Designing a minibinder against a Uma2 family endonuclease

The target is a Uma2 family endonuclease from Hymenobacter, possibly a single domain of the protein. Its site combines an exposed stretch of strands with neighboring helices.

Target sequence: METLAPEISDYEFERGKPMPSFNHSAIQLNIGFELKTRYREQFRFMSEINIAISGRVMVPDIGIFPKMALDMANDSIVAPQLPLTTIEILSPSQALSELISKANGYFQAGVKSCWIVVPEVRGVFLYGTPGNYTFFHHGQTLTDPATGIELPLAPLFE

Starting binder, a helical chain of 63 residues: MESEAEKLLEMLIDRLMEVHNSPDDSEAKEREINALLEAIKALIDGEEFSDSAAAIVEEVRAQ

The predicted pose of the binder on its target:
């Protein structure tokens, strides 16, 4: 198996997150599509949203928020509220431990669940609290008690 | 009903999380994580284990 070995770049330094890979980009879009198709009446889905966590900014790949109207006159750089759920997709430039550490930061701030997507095994670690996860592989349907979301996983990896 | 494969998968994932939660940042930790990911992938895909994956599977089964 061949992975991209990305050079540390201004993108990672400036944003505090690694560069997205080819597969990461496709999977992120697939997740957004499948979630919005099924749940857009209940939730607002955001990509690359700035979240204020303990005096710093963190940027999950996807944030799941309660449904809200956008206020075009009063925009903000940093989300005015925390998401219910964050989703992180492991890229070739990251260790899984880095994403677990991010998830613990989200939980300390009050996020209700965190998904860690691991493309290499086509699976998702769903954390409901720090250290407590359920693993779902691509042949299964993910169920997240924090939101009531049920999401078949196979389409995410196609 | 939980199959032998499903039970092994659970054991491998539990071990992977245990290793990740270790305070150790050594090359040995990263090698173990990689072997565990290989084993998990092979098991899900129904493929043969590589030598490193087979070794970690045997280690996990012996617990």

The target's helices contribute L96, S97, I100, E120 and V121, its strands V118, F125, Y127, Y133, F135 and H137, and a loop H138. The binder faces them with helices 1 and 2. Every structure and outcome here comes from computation, and none has been checked by experiment. Substitutions are always in the binder, and each variant is compared with its parent, the best design so far.

Problem. What does N21L, on helix 1, do to the starting design?

Solution. Predicted affinity is about unchanged. Neither asparagine nor leucine makes lasting contact with the target, so the added hydrophobic surface apparently goes unused.

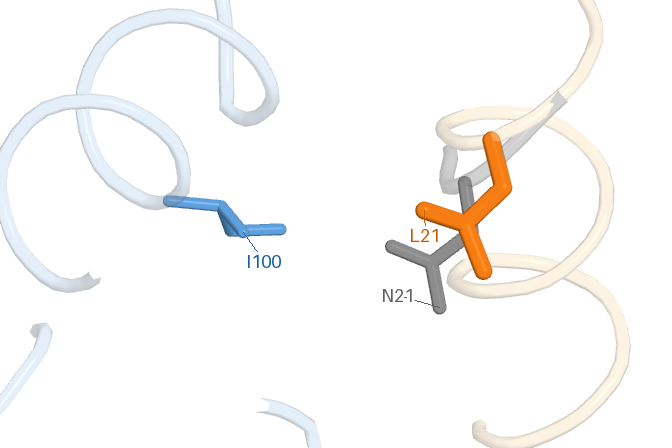
N21L near target I100, with the old side chain gray, the new one orange and target residues blue, as in all the close-ups. Throughout, dashed lines are the polar contacts of just the one model drawn; a bond that most other predictions lack is treated as absent in the text.

Problem. What about M17G+L37M+K41L, spread over helices 1 and 2?

Solution. The variant ranks worse and cannot be placed reliably on the target. In the parent, M17 rests against target I100, F125 and Y133, L37 grazes the target, and K41 lies against target E120. Glycine removes a hydrophobic side chain and tends to weaken helices, making it a plausible but unproven culprit.

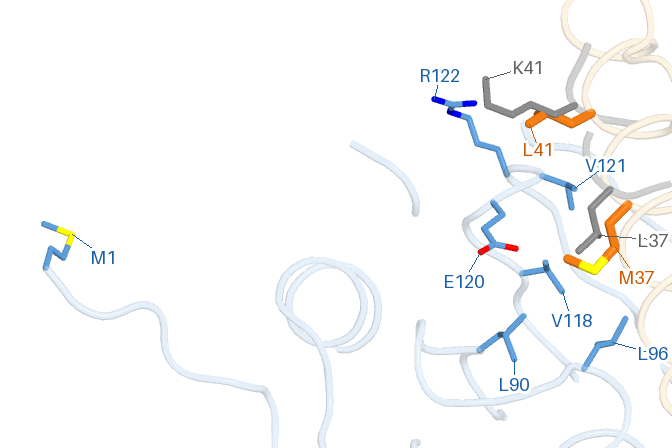
L37M+K41L with target V118, E120, V121 and R122 among the residues drawn.

Problem. How does I13N, on helix 1, fare alone?

Solution. It is predicted to impair binding, and the pose becomes uncertain. I13 sits against the target's aromatic F125, Y133 and F135. In this parent, a polar amide seems a poor replacement for that hydrocarbon contact.

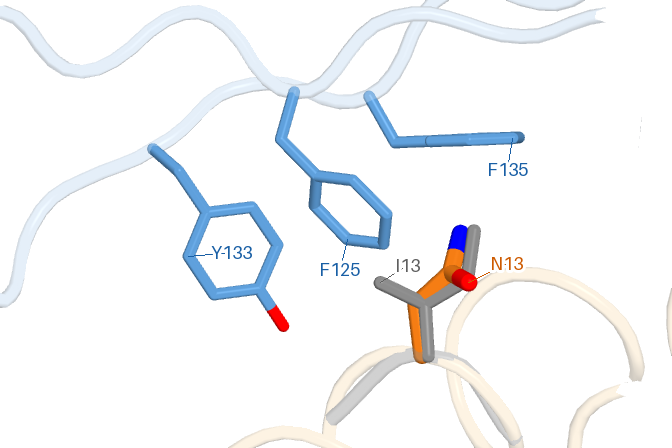
I13N laid onto the parent's pose beside target F125, Y133 and F135.

Problem. What follows from L9I+M17I on helix 1, together with I40F on helix 2?

Solution. Predicted affinity falls, with no dependable pose. The parent's L9 skims target H137, M17 reaches target I100 and nearby rings, and I40 meets target V121. All stay hydrophobic but change shape, so a poorer fit is possible, though we cannot say where.

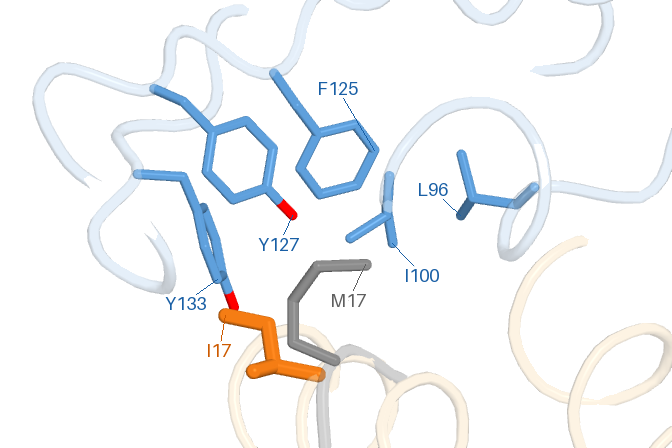
M17I laid onto the parent's pose with target L96, I100, F125, Y127 and Y133.

Problem. Does D14M, on helix 1, change anything?

Solution. The ranking hardly moves. Aspartate and methionine both just brush target Y133, probably too lightly for their different chemistry to matter.

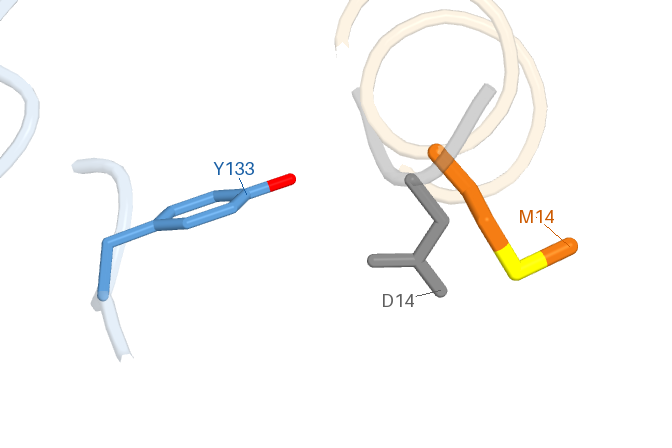
D14M beside target Y133.

Problem. What happens with I13T+N21H on helix 1, plus K41I on helix 2?

Solution. This variant ranks about level with the parent. T13 keeps target F125 and F135 but loses Y133, H21 grazes target I100, and I41 shifts from target E120 to V121. Binder L9 and M17 gain contacts while H20 loses some, so gains and losses may cancel.

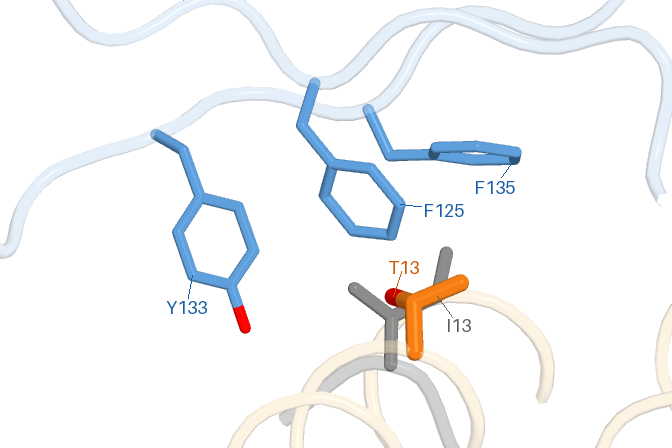
I13T with target F125, Y133 and F135.

Problem. How does L16N+I40V+I44V+D45K, mostly on helix 2, compare?

Solution. It ranks worse, and its placement is unreliable. The substitutions trim or make polar the side chains touching target L96, V121 and the F135, H137 and H138 patch. They also reverse the charge of D45, which forms a salt bridge with target R122. Any of these could contribute.

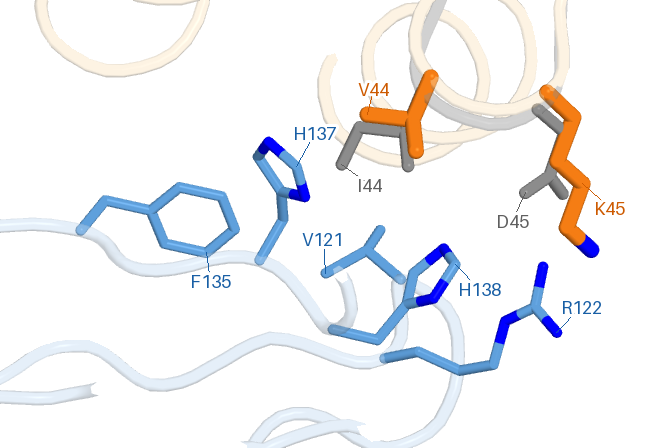
I44V+D45K laid onto the parent's pose with target V121, R122, F135, H137 and H138.

Problem. And D14S+L16H on helix 1, with I44F on helix 2?

Solution. Binding is predicted to weaken, and no trustworthy pose emerges. Position 14 has already tolerated a change, which turns suspicion toward a polar histidine facing target L96 or a bulky ring crowding target F135 and H137.

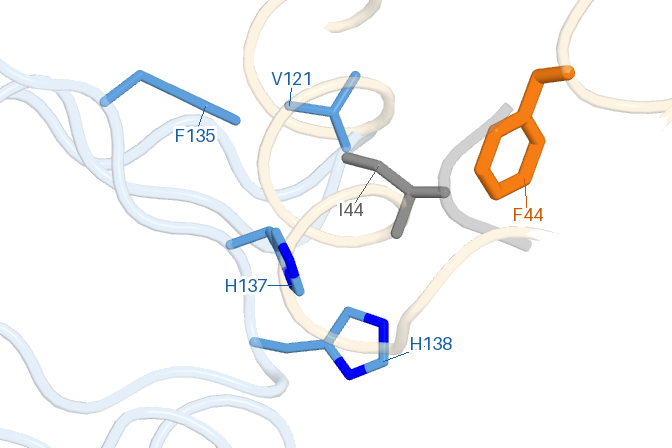
I44F laid onto the parent's pose with target V121, F135, H137 and H138.

Problem. What comes of E2M+I13N+H20S, in the opening loop and helix 1?

Solution. Predicted affinity rises sharply, and this variant becomes the parent. N13 lies against target F125, Y133 and F135 and adds a hydrogen bond to Y133 involving the backbone. Position 20 trades its contacts with target S97 and I100, including a hydrogen bond, for contact with L96. Binder L9 gains target F135, while position 2 stays out of the interface.

Since I13N alone ranks worse, its partners matter. Perhaps the smaller serine lets the helix settle in a way that suits asparagine, but no variant isolates this.

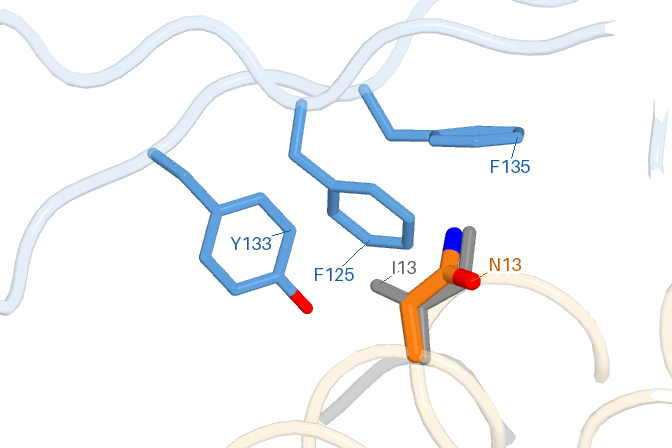
I13N with target F125, Y133 and F135.

Problem. What does N21L do in this parent?

Solution. It is predicted to improve binding greatly and is carried forward. N21 now lies against target I100, and leucine keeps that contact with a side chain better matched to a hydrocarbon. The same substitution made no difference earlier, probably because the position did not then engage the target.

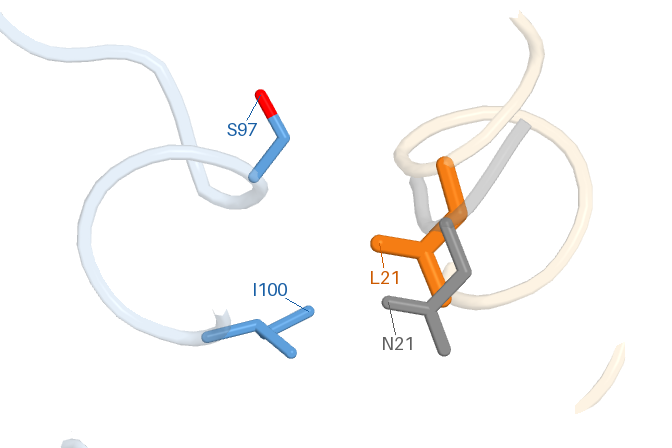
N21L with target S97 and I100.

Problem. What is the effect of D45E, on helix 2?

Solution. Predicted affinity drops steeply, and the pose is no longer secure. In this parent, D45 hydrogen bonds to target H138. Glutamate keeps the charge but is one carbon longer, suggesting that the reach of the acid matters.

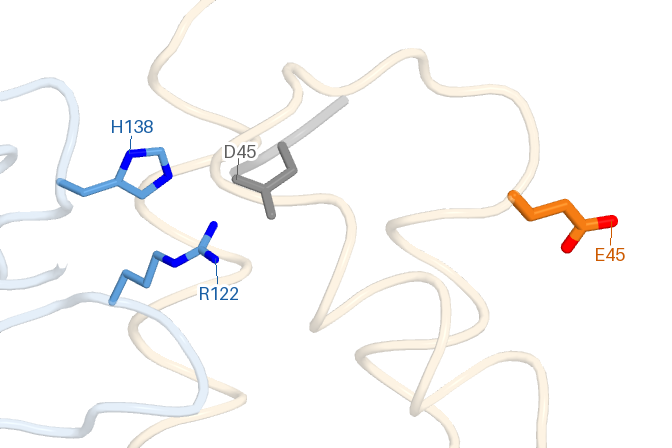
D45E laid onto the parent's pose with target R122 and H138.

Problem. How does E10Q+M11Q+M17I on helix 1, with E58D on helix 3, perform?

Solution. It ranks better and becomes the parent. Q10 forms a hydrogen bond with target Y133, which E10 only brushed, while binder N13 loses its own bond to that residue. I17 keeps target F125 and exchanges L96 and Y133 for I100, and binder L21 gains target S97. Positions 11 and 58 make no lasting contact. The new bond and the refitted position 17 may both help, but their effects cannot be separated.

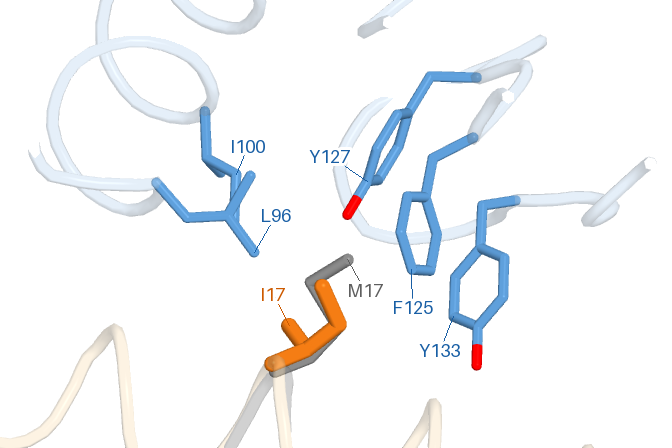
M17I with target L96, I100, F125, Y127 and Y133.

Problem. What about Q10I+S20T+L21I on helix 1, plus I44V on helix 2?

Solution. The variant ranks far worse. I10 cannot make the glutamine's hydrogen bond to target Y133, I21 loses target S97, and the shorter V44 loses target F135. T20 picks up target S97, and binder N13 and I17 regain contact with target Y133, but these gains apparently do not compensate.

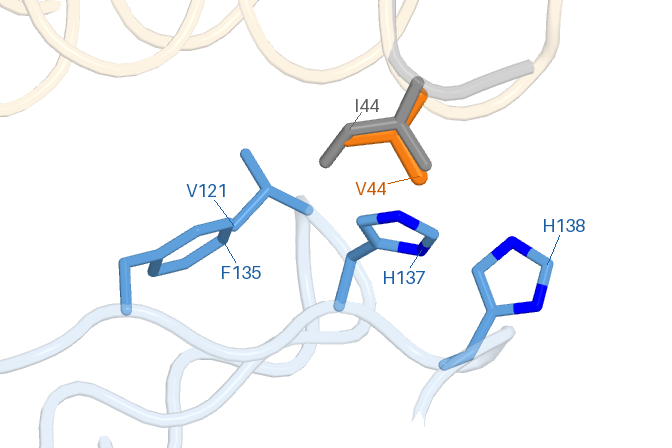
I44V with target V121, F135, H137 and H138.

Problem. Where does L9G+S20N on helix 1, with K41H on helix 2, lead?

Solution. It is predicted to impair binding severely, leaving the placement in doubt. The parent's L9 covers target F135, S20 meets target L96, and K41 lies along target V121. Glycine removes that cover, and the other replacements may fit their hydrophobic neighbors poorly.

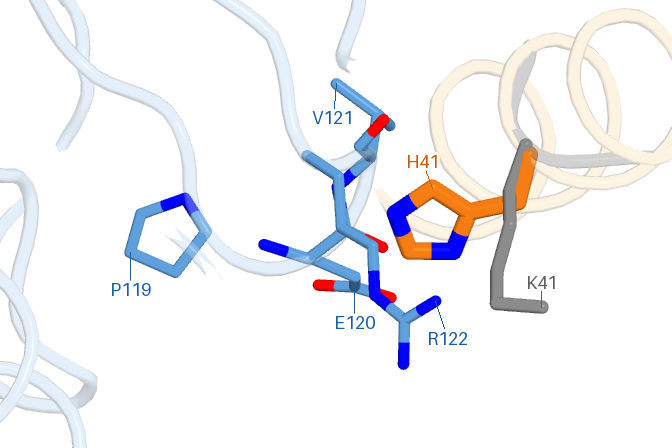
K41H laid onto the parent's pose with target P119, E120, V121 and R122.

Problem. What if L9G comes with I40Y+K41F+I44T on helix 2?

Solution. Predicted affinity falls a long way, again without a reliable pose. Large rings replace the side chains against target V121, and a smaller, polar threonine replaces the isoleucine against target F135 and H137. L9G is shared with the previous variant, but is never tested alone.

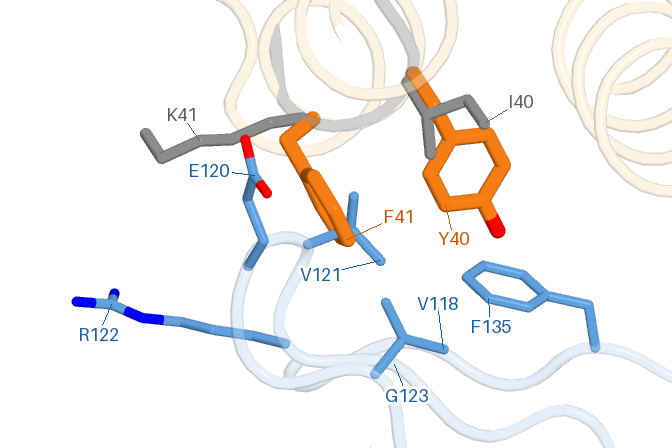
I40Y+K41F laid onto the parent's pose with target V118, E120, V121, R122, G123 and F135.

Problem. How does L9I+L37V+I44V, all hydrophobic exchanges on helices 1 and 2, fare?

Solution. It ranks worse. I9 and V44 keep their target partners, and binder I17 gains target Y133. However, V37 retains target E120 while losing V121, as binder K41 also loses V121. Thinner coverage of that valine may explain the decline.

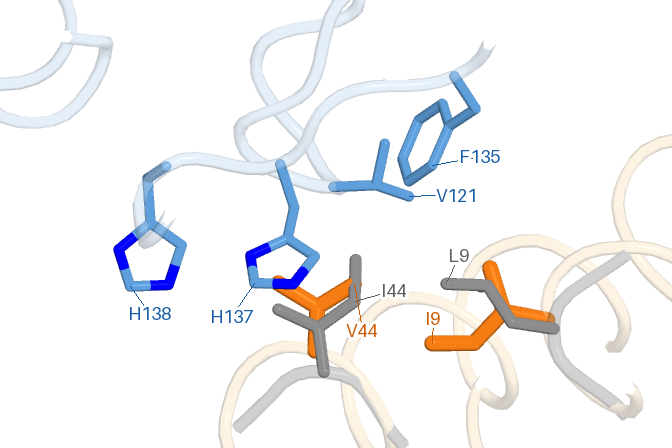
L9I+I44V with target V121, F135, H137 and H138.

The best design carries E2M+E10Q+M11Q+N13 in place of I13, along with M17I+H20S+N21L+E58D. It ranks far better than the start, and its interface is predicted with confidence.

Final sequence: MMSEAEKLLQQLNDRLIEVSLSPDDSEAKEREINALLEAIKALIDGEEFSDSAAAIVDEVRAQ

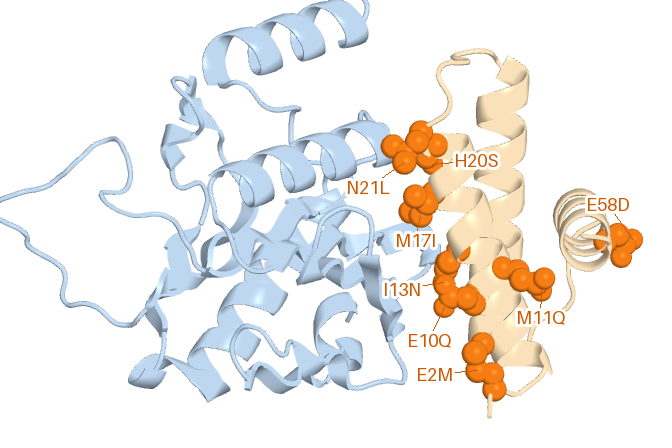
The final complex, with the target pale blue, the binder pale orange and side chains that differ from the start as orange spheres.

What does this target want from a binder? On helix 1, the predictions favor aliphatic L9, L16 and I17 against target F135, L96, F125 and I100. They favor leucine at 21 once it can reach target I100, the clearest gain from a single substitution. Polar Q10 and D14 hydrogen bond to target Y133 in the final model. N13 against the aromatic patch and a small S20 beside target L96 are favored only as part of a combination.

On helix 2, the predictions favor keeping L37, I40 and K41 around target V121, I44 against target F135 and H137, and a short aspartate at 45 for target H138. They argue directly against glutamate at 45. Less certainly, because these changes always come in groups, they disfavor glycine at 9 or 17, polar residues at 16, aromatic rings at 40, 41 or 44, and smaller side chains at 37 or 44.